The target was a phage head-tail adaptor protein from Moraxellaceae, possibly a single domain of it, and the binder was a nanobody (VHH) of 122 residues.

Target sequence: MARLSRNQLKTPIEILRSIATTNDYGEPVDGEPSVVSTVFCEWLPISANAAITGKVQGVNITAKLYVDIETDIQSTDKIRLIETNQTYTVASVMPVPADKKIMVLCEQK

Starting nanobody sequence: QVQLVESGGGVVQAGGSLRLSCAASGSGVEIIMMAWYRQAPGNVRRLVAAIFVPGGKINYEDSVRGRFTISRDNAENTVSLQMNSLKPEDTAIYYCNVASRNIRTGERSISWGQGTQVTVSS

Folding the sequences together gives this model.
Amino acid sequence: MARLSRNQLKTPIEILRSIATTNDYGEPVDGEPSVVSTVFCEWLPISANAAITGKVQGVNITAKLYVDIETDIQSTDKIRLIETNQTYTVASVMPVPADKKIMVLCEQK
Amino acid sequence: QVQLVESGGGVVQAGGSLRLSCAASGSGVEIIMMAWYRQAPGNVRRLVAAIFVPGGKINYEDSVRGRFTISRDNAENTVSLQMNSLKPEDTAIYYCNVASRNIRTGERSISWGQGTQVTVSS
């Protein structure tokens, strides 16, 4: 597979990350999610077969995307599609160094 | 590369108005999205409003909907944020954010402004 071309990265997204903080009672809680970065991604449709397989295994994958290999993204992050203002939870982060990209699978919020 | 020049910040009393402006310059670039973010003291940077050049779609953060208006001047590649009915909680550093494409190479990039302070006094 050829490396990810710049023309395929057409979709602006936010990568969101929560950092643990302390509430008024001294208890650790997740802080308000912050924007780690705004980047371009390649947003890909999920095939009907992938959706069916995920449903059988108890996983509800609703989005697939690619970002550049140097993108700071973690499996605990969320993705916001800026155009629709919809937020997705990252389910899988799979670097593909040979193609200089990271494949990200997301669940519906 | 796209260079951003922000202006229009300042101090205003609650209930007042300000207009922020951000001019994007760079030869041979196509603007894809222009946006405003803000970061209040002790808080994280958050999207305030975004405008997509193809199609003209606009999205606002819920807390500013109906009070703030994002607009774009195609001729000058300038995005503006008209901020009306300002409240003390709107106090923040406001950042211009631009997603662009080089027309010749197709290379896409994200650029950030240096930020402009908005202070709303009660």

Residues were numbered sequentially along each chain, not by an antibody scheme. The site on the target combined a nonpolar surface (L9, P12, F40 and I82) with charged and polar residues, including R6 in a helix, K10, E14 and T38 in strands, and E32 and E83 in loops. In the starting model, the nanobody's CDR3 lay against target R6, L9, K10, T38 and F40, CDR1 against P12, F40 and I82, and CDR2 against P12, I82 and E83. Its framework reached target E14, T38 and E32 to S34.

All structures, and every judgment that binding rose, fell or held, came from computation rather than measurement. Mutations were made in the nanobody, and each variant was compared with the template, the best design up to that point.

The variant carrying A50->I, N59->T, G106->H and I110->F was predicted to show weaker binding than the template. In the template, CDR2 residue N59 hydrogen-bonded to the backbone of target I82 and E83, and CDR3 residue I110 packed on target T38 and F40. A50 only grazed target I82, as G106 did R6 and N7. The variant could not be placed on the target with confidence, and no single mutation could be blamed.

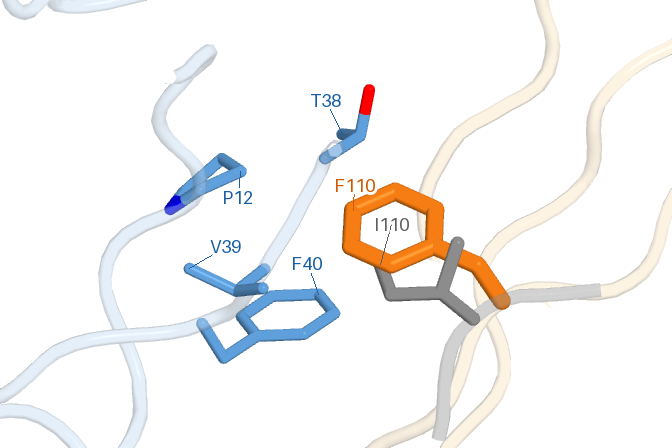
I110->F is shown near target P12, T38, V39 and F40, with the old side chain in gray, the new one in orange and target residues in blue. Throughout, dashed lines are the polar contacts of just the one model drawn; some don't hold up in repeat predictions, and the text doesn't count them.

The R108->G variant seemed, in the prediction, to bind about as strongly as the template. This CDR3 arginine had hydrogen-bonded to the backbone of target R6 and L9 and packed on L9, K10 and F40, whereas glycine kept only a marginal contact with F40. The arginine thus appeared to contribute less than its contacts suggested. The template was unchanged.

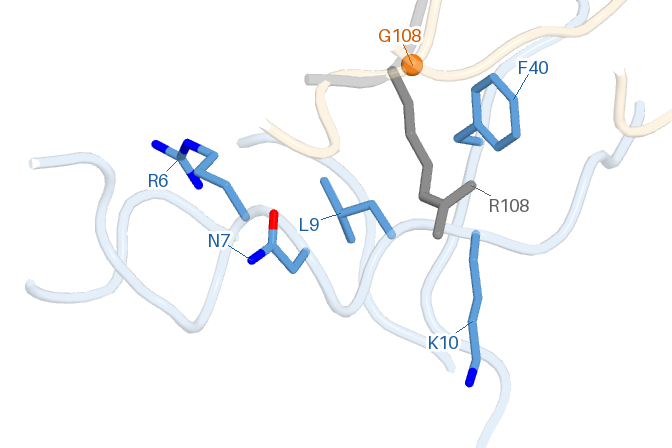
R108->G is shown with target R6, N7, L9, K10 and F40.

For I32->L with A50->I, the computed result was a probable large impairment. I32 in CDR1 had packed on target F40, and A50 in CDR2 lay at the edge of target I82. Both replacements were nonpolar, but leucine branches differently from isoleucine, and isoleucine needs more room than alanine. Shape may therefore have been the problem, although no reliable model of the complex emerged to show this.

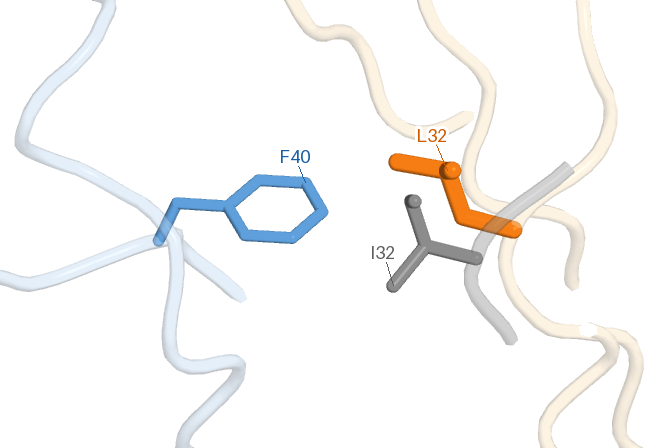
I32->L is shown beside target F40.

The variant with F52->G and E107->D was assessed next, and the computed verdict was strongly detrimental. The ring of F52 in CDR2 had packed on target P12, I82 and E83, and E107 in CDR3 had formed a salt bridge with target R6. Glycine removed the ring, while aspartate kept the charge on a shorter side chain. Either could have contributed, and the variant's position on the target was uncertain.

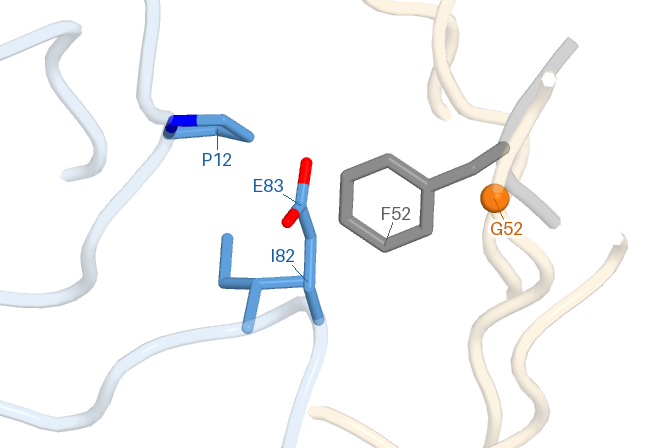
F52->G is shown with target P12, I82 and E83.

When it came to R108->W, predicted binding became far worse. Arginine's contacts with target R6, L9, K10 and F40 gave way to no dependable binding mode. Because glycine had been tolerated here, loss of the arginine was an unlikely cause. More plausibly, the large, rigid indole did not fit this part of the site.

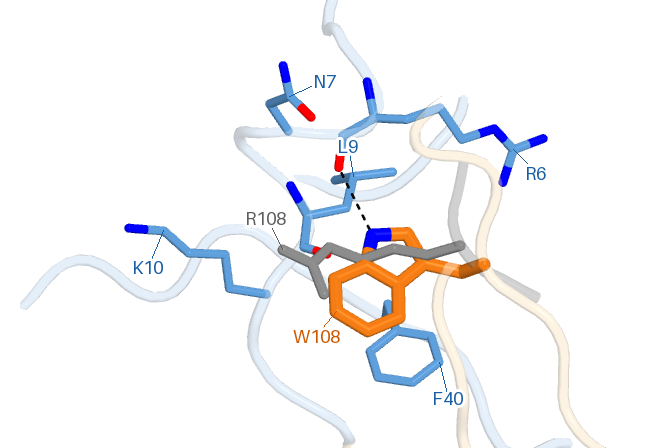
R108->W is shown with target R6, N7, L9, K10 and F40.

The G55->S variant was expected to show stronger binding than the template. Glycine at this CDR2 position had made no persistent contact, whereas serine hydrogen-bonded to target E83. A small hydroxyl donor suits a carboxylate, and the new bond probably accounted for the gain, even though nanobody R108 lost its bond to the backbone of target R6. This variant became the template.

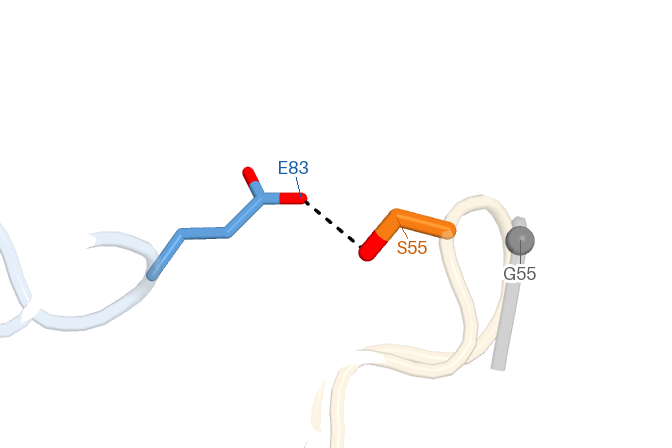
G55->S is shown beside target E83.

The variant combining M33->E, S55->G, N59->P and T105->E appeared from the calculation to bind far less strongly than the template, and it had no well-defined placement. M33 in CDR1 had packed on target P12 and I82, a poor setting for a charge. Glycine could not keep the S55 bond to target E83, and proline could not replace the N59 bonds to the backbone of I82 and E83. T105 had made no lasting contact. These liabilities could not be separated.

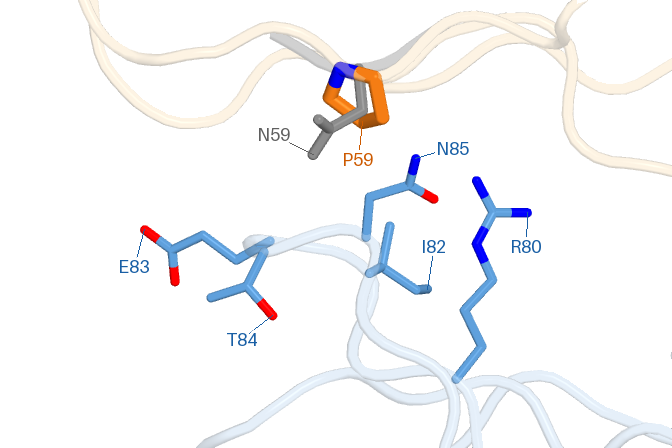
N59->P is shown with target R80 and I82 to N85, with the variant laid onto the template's pose.

S55->H together with R108->Y gave a probable impairment of modelled binding. Histidine still hydrogen-bonded to target E83. Tyrosine packed on target L9, K10 and F40 as arginine had, but bonded to the backbone of K10 instead of L9. Elsewhere, framework Y37 lost its hydrogen bond to target T38. With the local contacts largely preserved, they offered no clear explanation for the decline.

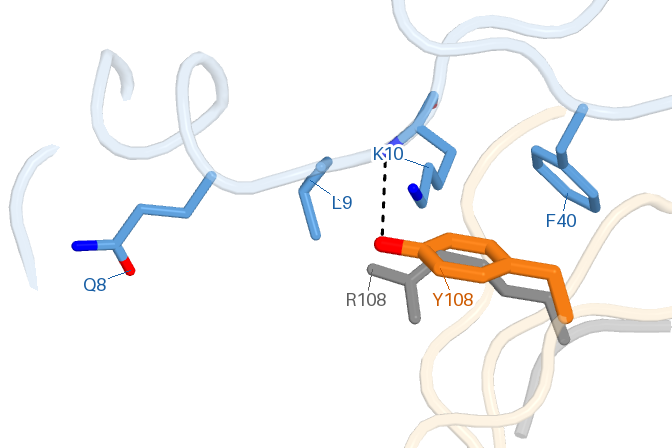
R108->Y is shown with target Q8, L9, K10 and F40, with the template laid onto the variant's pose.

For the pair I32->M and R108->L, the predicted verdict was highly detrimental. In this template I32 only brushed target P12, while R108 bonded to the backbone of target L9 and packed on L9, K10 and F40. Nonpolar side chains might have seemed suited to these surfaces, yet no convincing complex was obtained, and the responsible mutation remained unknown.

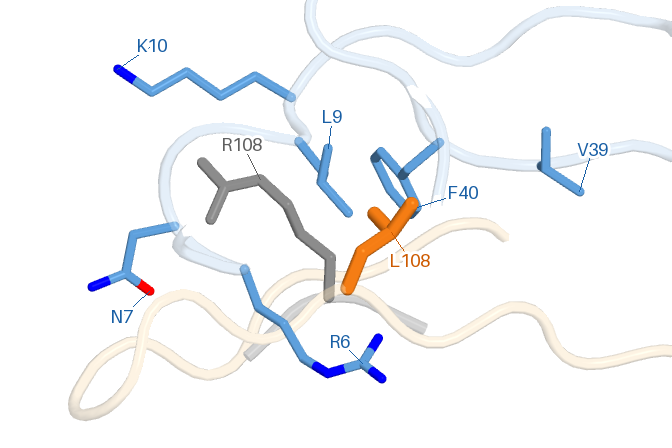
R108->L is shown with target R6, N7, L9, K10, V39 and F40, with the variant laid onto the template's pose.

With A99->S, predicted binding fell sharply. The methyl group of this CDR3 alanine had packed on target F40, and the serine variant could not be positioned reliably. Serine adds only a hydroxyl, so the result suggested a close, nonpolar contact in which a polar group would shed water without finding a good partner.

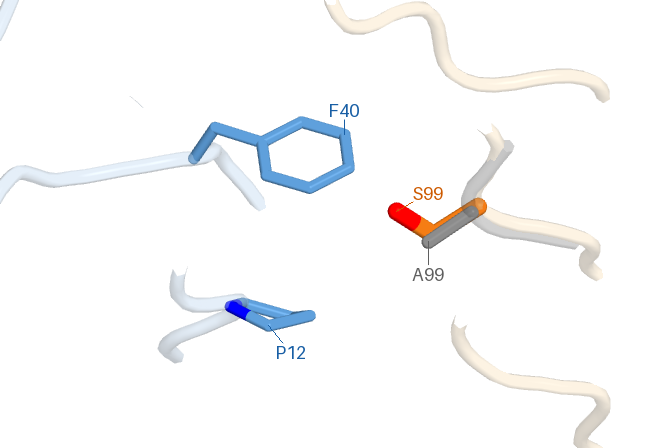
A99->S is shown with target P12 and F40, with the variant laid onto the template's pose.

The variant with I32->A and F52->M was predicted to show weaker binding than the template. Alanine at position 32 packed on target F40, where isoleucine had been only lightly in touch with P12. Methionine at position 52 kept contact with target P12 and E83 but not I82, and nanobody S55 lost its bond to E83. The flexible chain may have supported CDR2 less well than the ring, although its effect was not isolated.

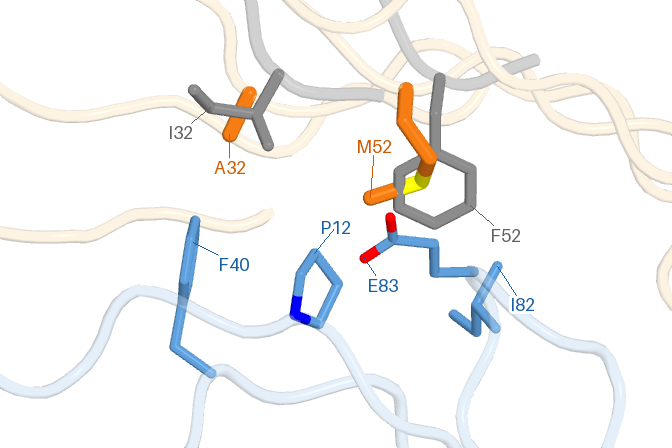
F52->M and I32->A are shown with target P12, F40, I82 and E83.

The variant bearing A50->I, N59->M, N97->T and T105->N seemed, by computation, to bind much less strongly than the template, and it yielded no trustworthy arrangement. Methionine could not reproduce the hydrogen bonds from N59 to the backbone of target I82 and E83. A50 and N97 had only skimmed target I82 and T38, respectively, and T105 had no stable contact. Every variant containing A50->I had fared poorly, but always alongside other mutations.

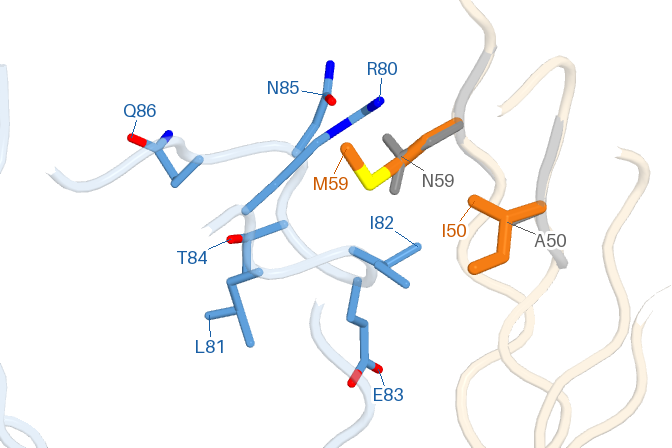
N59->M and A50->I are shown with target R80 to Q86, with the variant laid onto the template's pose.

For A50->S with A99->Q, the prediction was a probable severe impairment, with no secure model of the complex. Both mutations replaced a methyl group with a polar side chain, one near target I82 and the other against F40. The glutamine result was consistent with the earlier serine at position 99, although a contribution from position 50 could not be excluded.

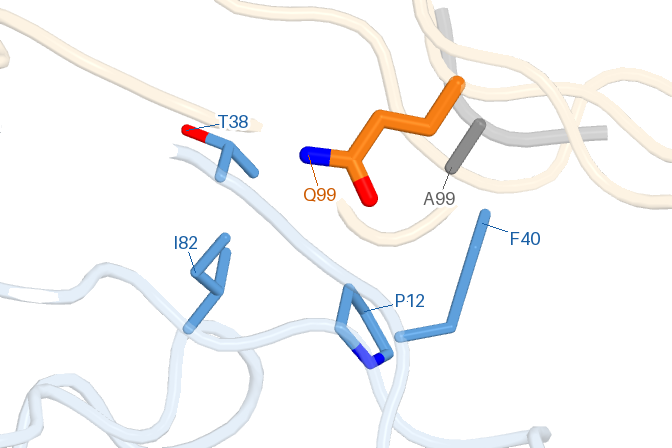
A99->Q is shown with target P12, T38, F40 and I82.

The N59->K and S109->E variant received a computed verdict of beneficial. Lysine kept the hydrogen bond to the backbone of target E83 and packed on that residue, while giving up the I82 bond and the N85 contact. Its positive charge may have suited the acidic E83. Glutamate at CDR3 position 109, like serine, made only slight contact with target F40.

The framework contacts also shifted: V44 packed on target E32 and P33, and the R45 backbone bonded to target S34. Meanwhile, nanobody Y37 lost its bond to T38 and F52 its contact with P12. Neither mutation could be credited alone, and both entered the template.

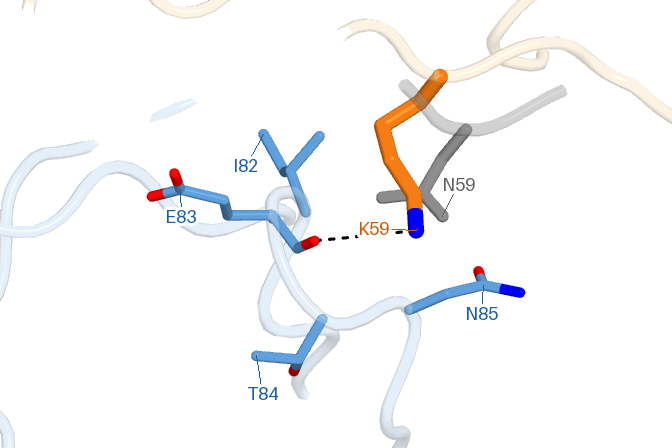
N59->K is shown with target I82, E83, T84 and N85.

As for R108->P, predicted binding got worse. Arginine had bonded to the backbone of target N7 and packed on K10 and F40, whereas proline packed on R6, L9 and F40. Nanobody M33 and F52 gained contact with target P12, and Y37 regained its bond to T38. However, V44 left target E32, and R45 lost its backbone bonds to S34 and V35. These framework losses may have outweighed the gains.

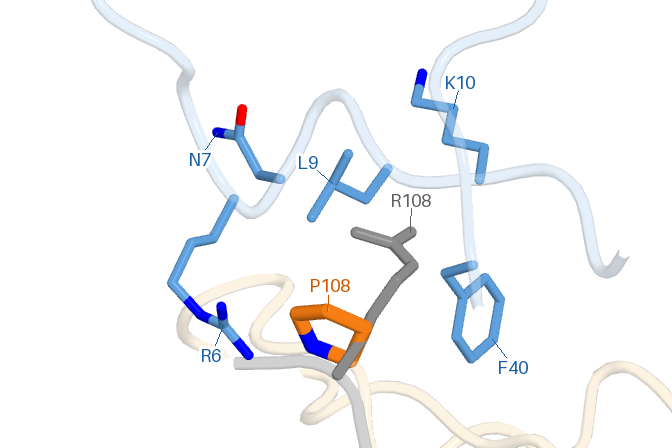
R108->P is shown with target R6, N7, L9, K10 and F40.

The variant combining K59->N, S100->T, N102->Y and R108->P was expected to show stronger binding than the template. Asparagine restored the bonds to the backbone of both target I82 and E83, and proline again packed on R6, L9 and F40. In CDR3, position 100 still only grazed F40, and position 102 still had no consistent contact. Nanobody I32 and M33 gained packing on target P12 and Y37 bonded to T38, while V44 lost P33 and R45 lost its bonds to S34 and V35.

Since proline alone had been unfavorable, the improvement depended on one or more of the accompanying mutations, perhaps through the restored backbone bonds or an altered CDR3 shape. All were carried into the template.

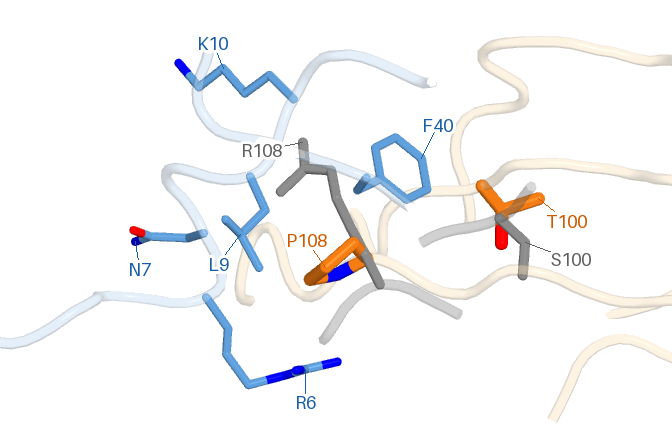
R108->P and S100->T are shown with target R6, N7, L9, K10 and F40.

On this template, the A99->S variant appeared in the prediction to bind far less strongly. Serine still packed on target F40, and nanobody I110 gained contact with V39. However, I32 lost its packing on target P12, and Y37 lost both its V35 contact and its T38 bond. The hydroxyl thus seemed to disturb the surrounding interface, and it had now been unfavorable on two different templates.

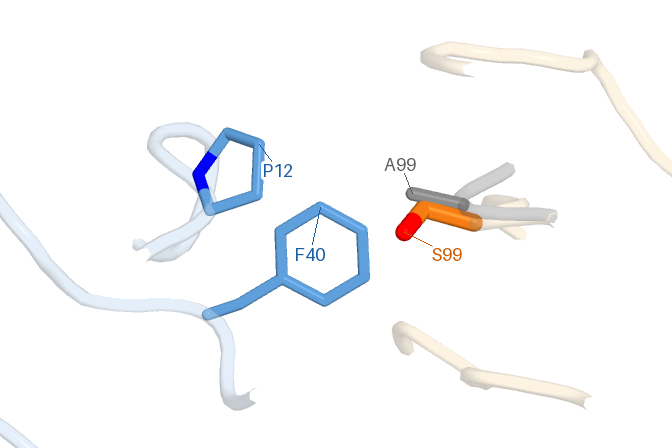
A99->S is shown with target P12 and F40.

The set F52->I, K57->Y, N59->Q and P108->W gave a probable large impairment of predicted binding, and no confident placement. It altered the F52 packing on target P12, I82 and E83, the K57 contact with E83 and the N59 bonds to the same loop. It also replaced the compact proline on target R6, L9 and F40 with tryptophan. Tryptophan had been harmful alone on an earlier template, but its share here was unresolved.

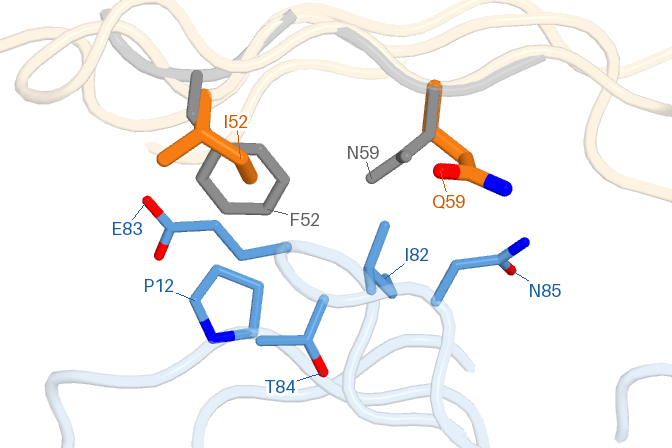
N59->Q and F52->I are shown with target P12 and I82 to N85, with the variant laid onto the template's pose.

The best design overall carried G55->S, S100->T, N102->Y, R108->P and S109->E, with position 59 returned to asparagine. It was predicted to bind far better than the starting nanobody, and its interface was modelled with moderate confidence.

Final nanobody sequence: QVQLVESGGGVVQAGGSLRLSCAASGSGVEIIMMAWYRQAPGNVRRLVAAIFVPSGKINYEDSVRGRFTISRDNAENTVSLQMNSLKPEDTAIYYCNVATRYIRTGEPEISWGQGTQVTVSS

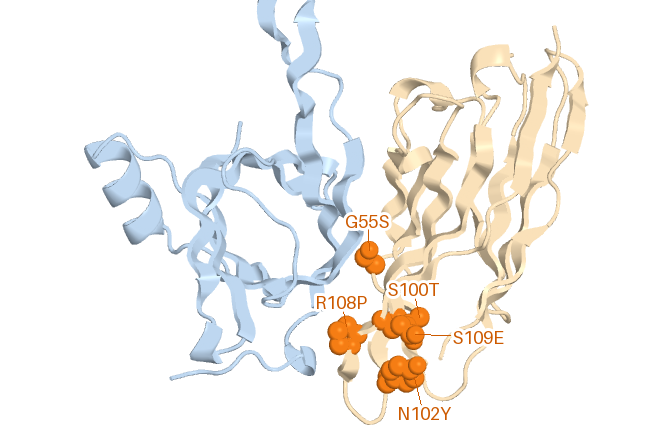
The final complex is shown with the target in pale blue, the nanobody in pale orange and the side chains that differ from the start as orange spheres.

Overall, the predictions favored nonpolar coverage of target P12, F40 and I82, supplied by nanobody I32, M33, F52, A99, P108 and I110. The clearest requirement was at position 99, where the small, nonpolar alanine was preferred against F40. At the target's I82 and E83 loop, they favored hydrogen-bond donors: serine at position 55 for E83, and asparagine at 59 for the backbone, with lysine also workable. The final model further used acidic E107 against target R6, basic R46 against E32, and Y37 to bond to E14 and T38. R101 bonded to the backbone of target N7 and L9, despite lying near the like charge of K10. None of these last residues was tested alone.

The predictions argued against a polar side chain at position 99 and tryptophan at 108. Position 108 did not need its arginine on the starting design, and proline was favored there only in combination. With less certainty, because the mutations came in groups, they also argued against enlarging A50, replacing I32 or the F52 ring, and placing a charge at position 33.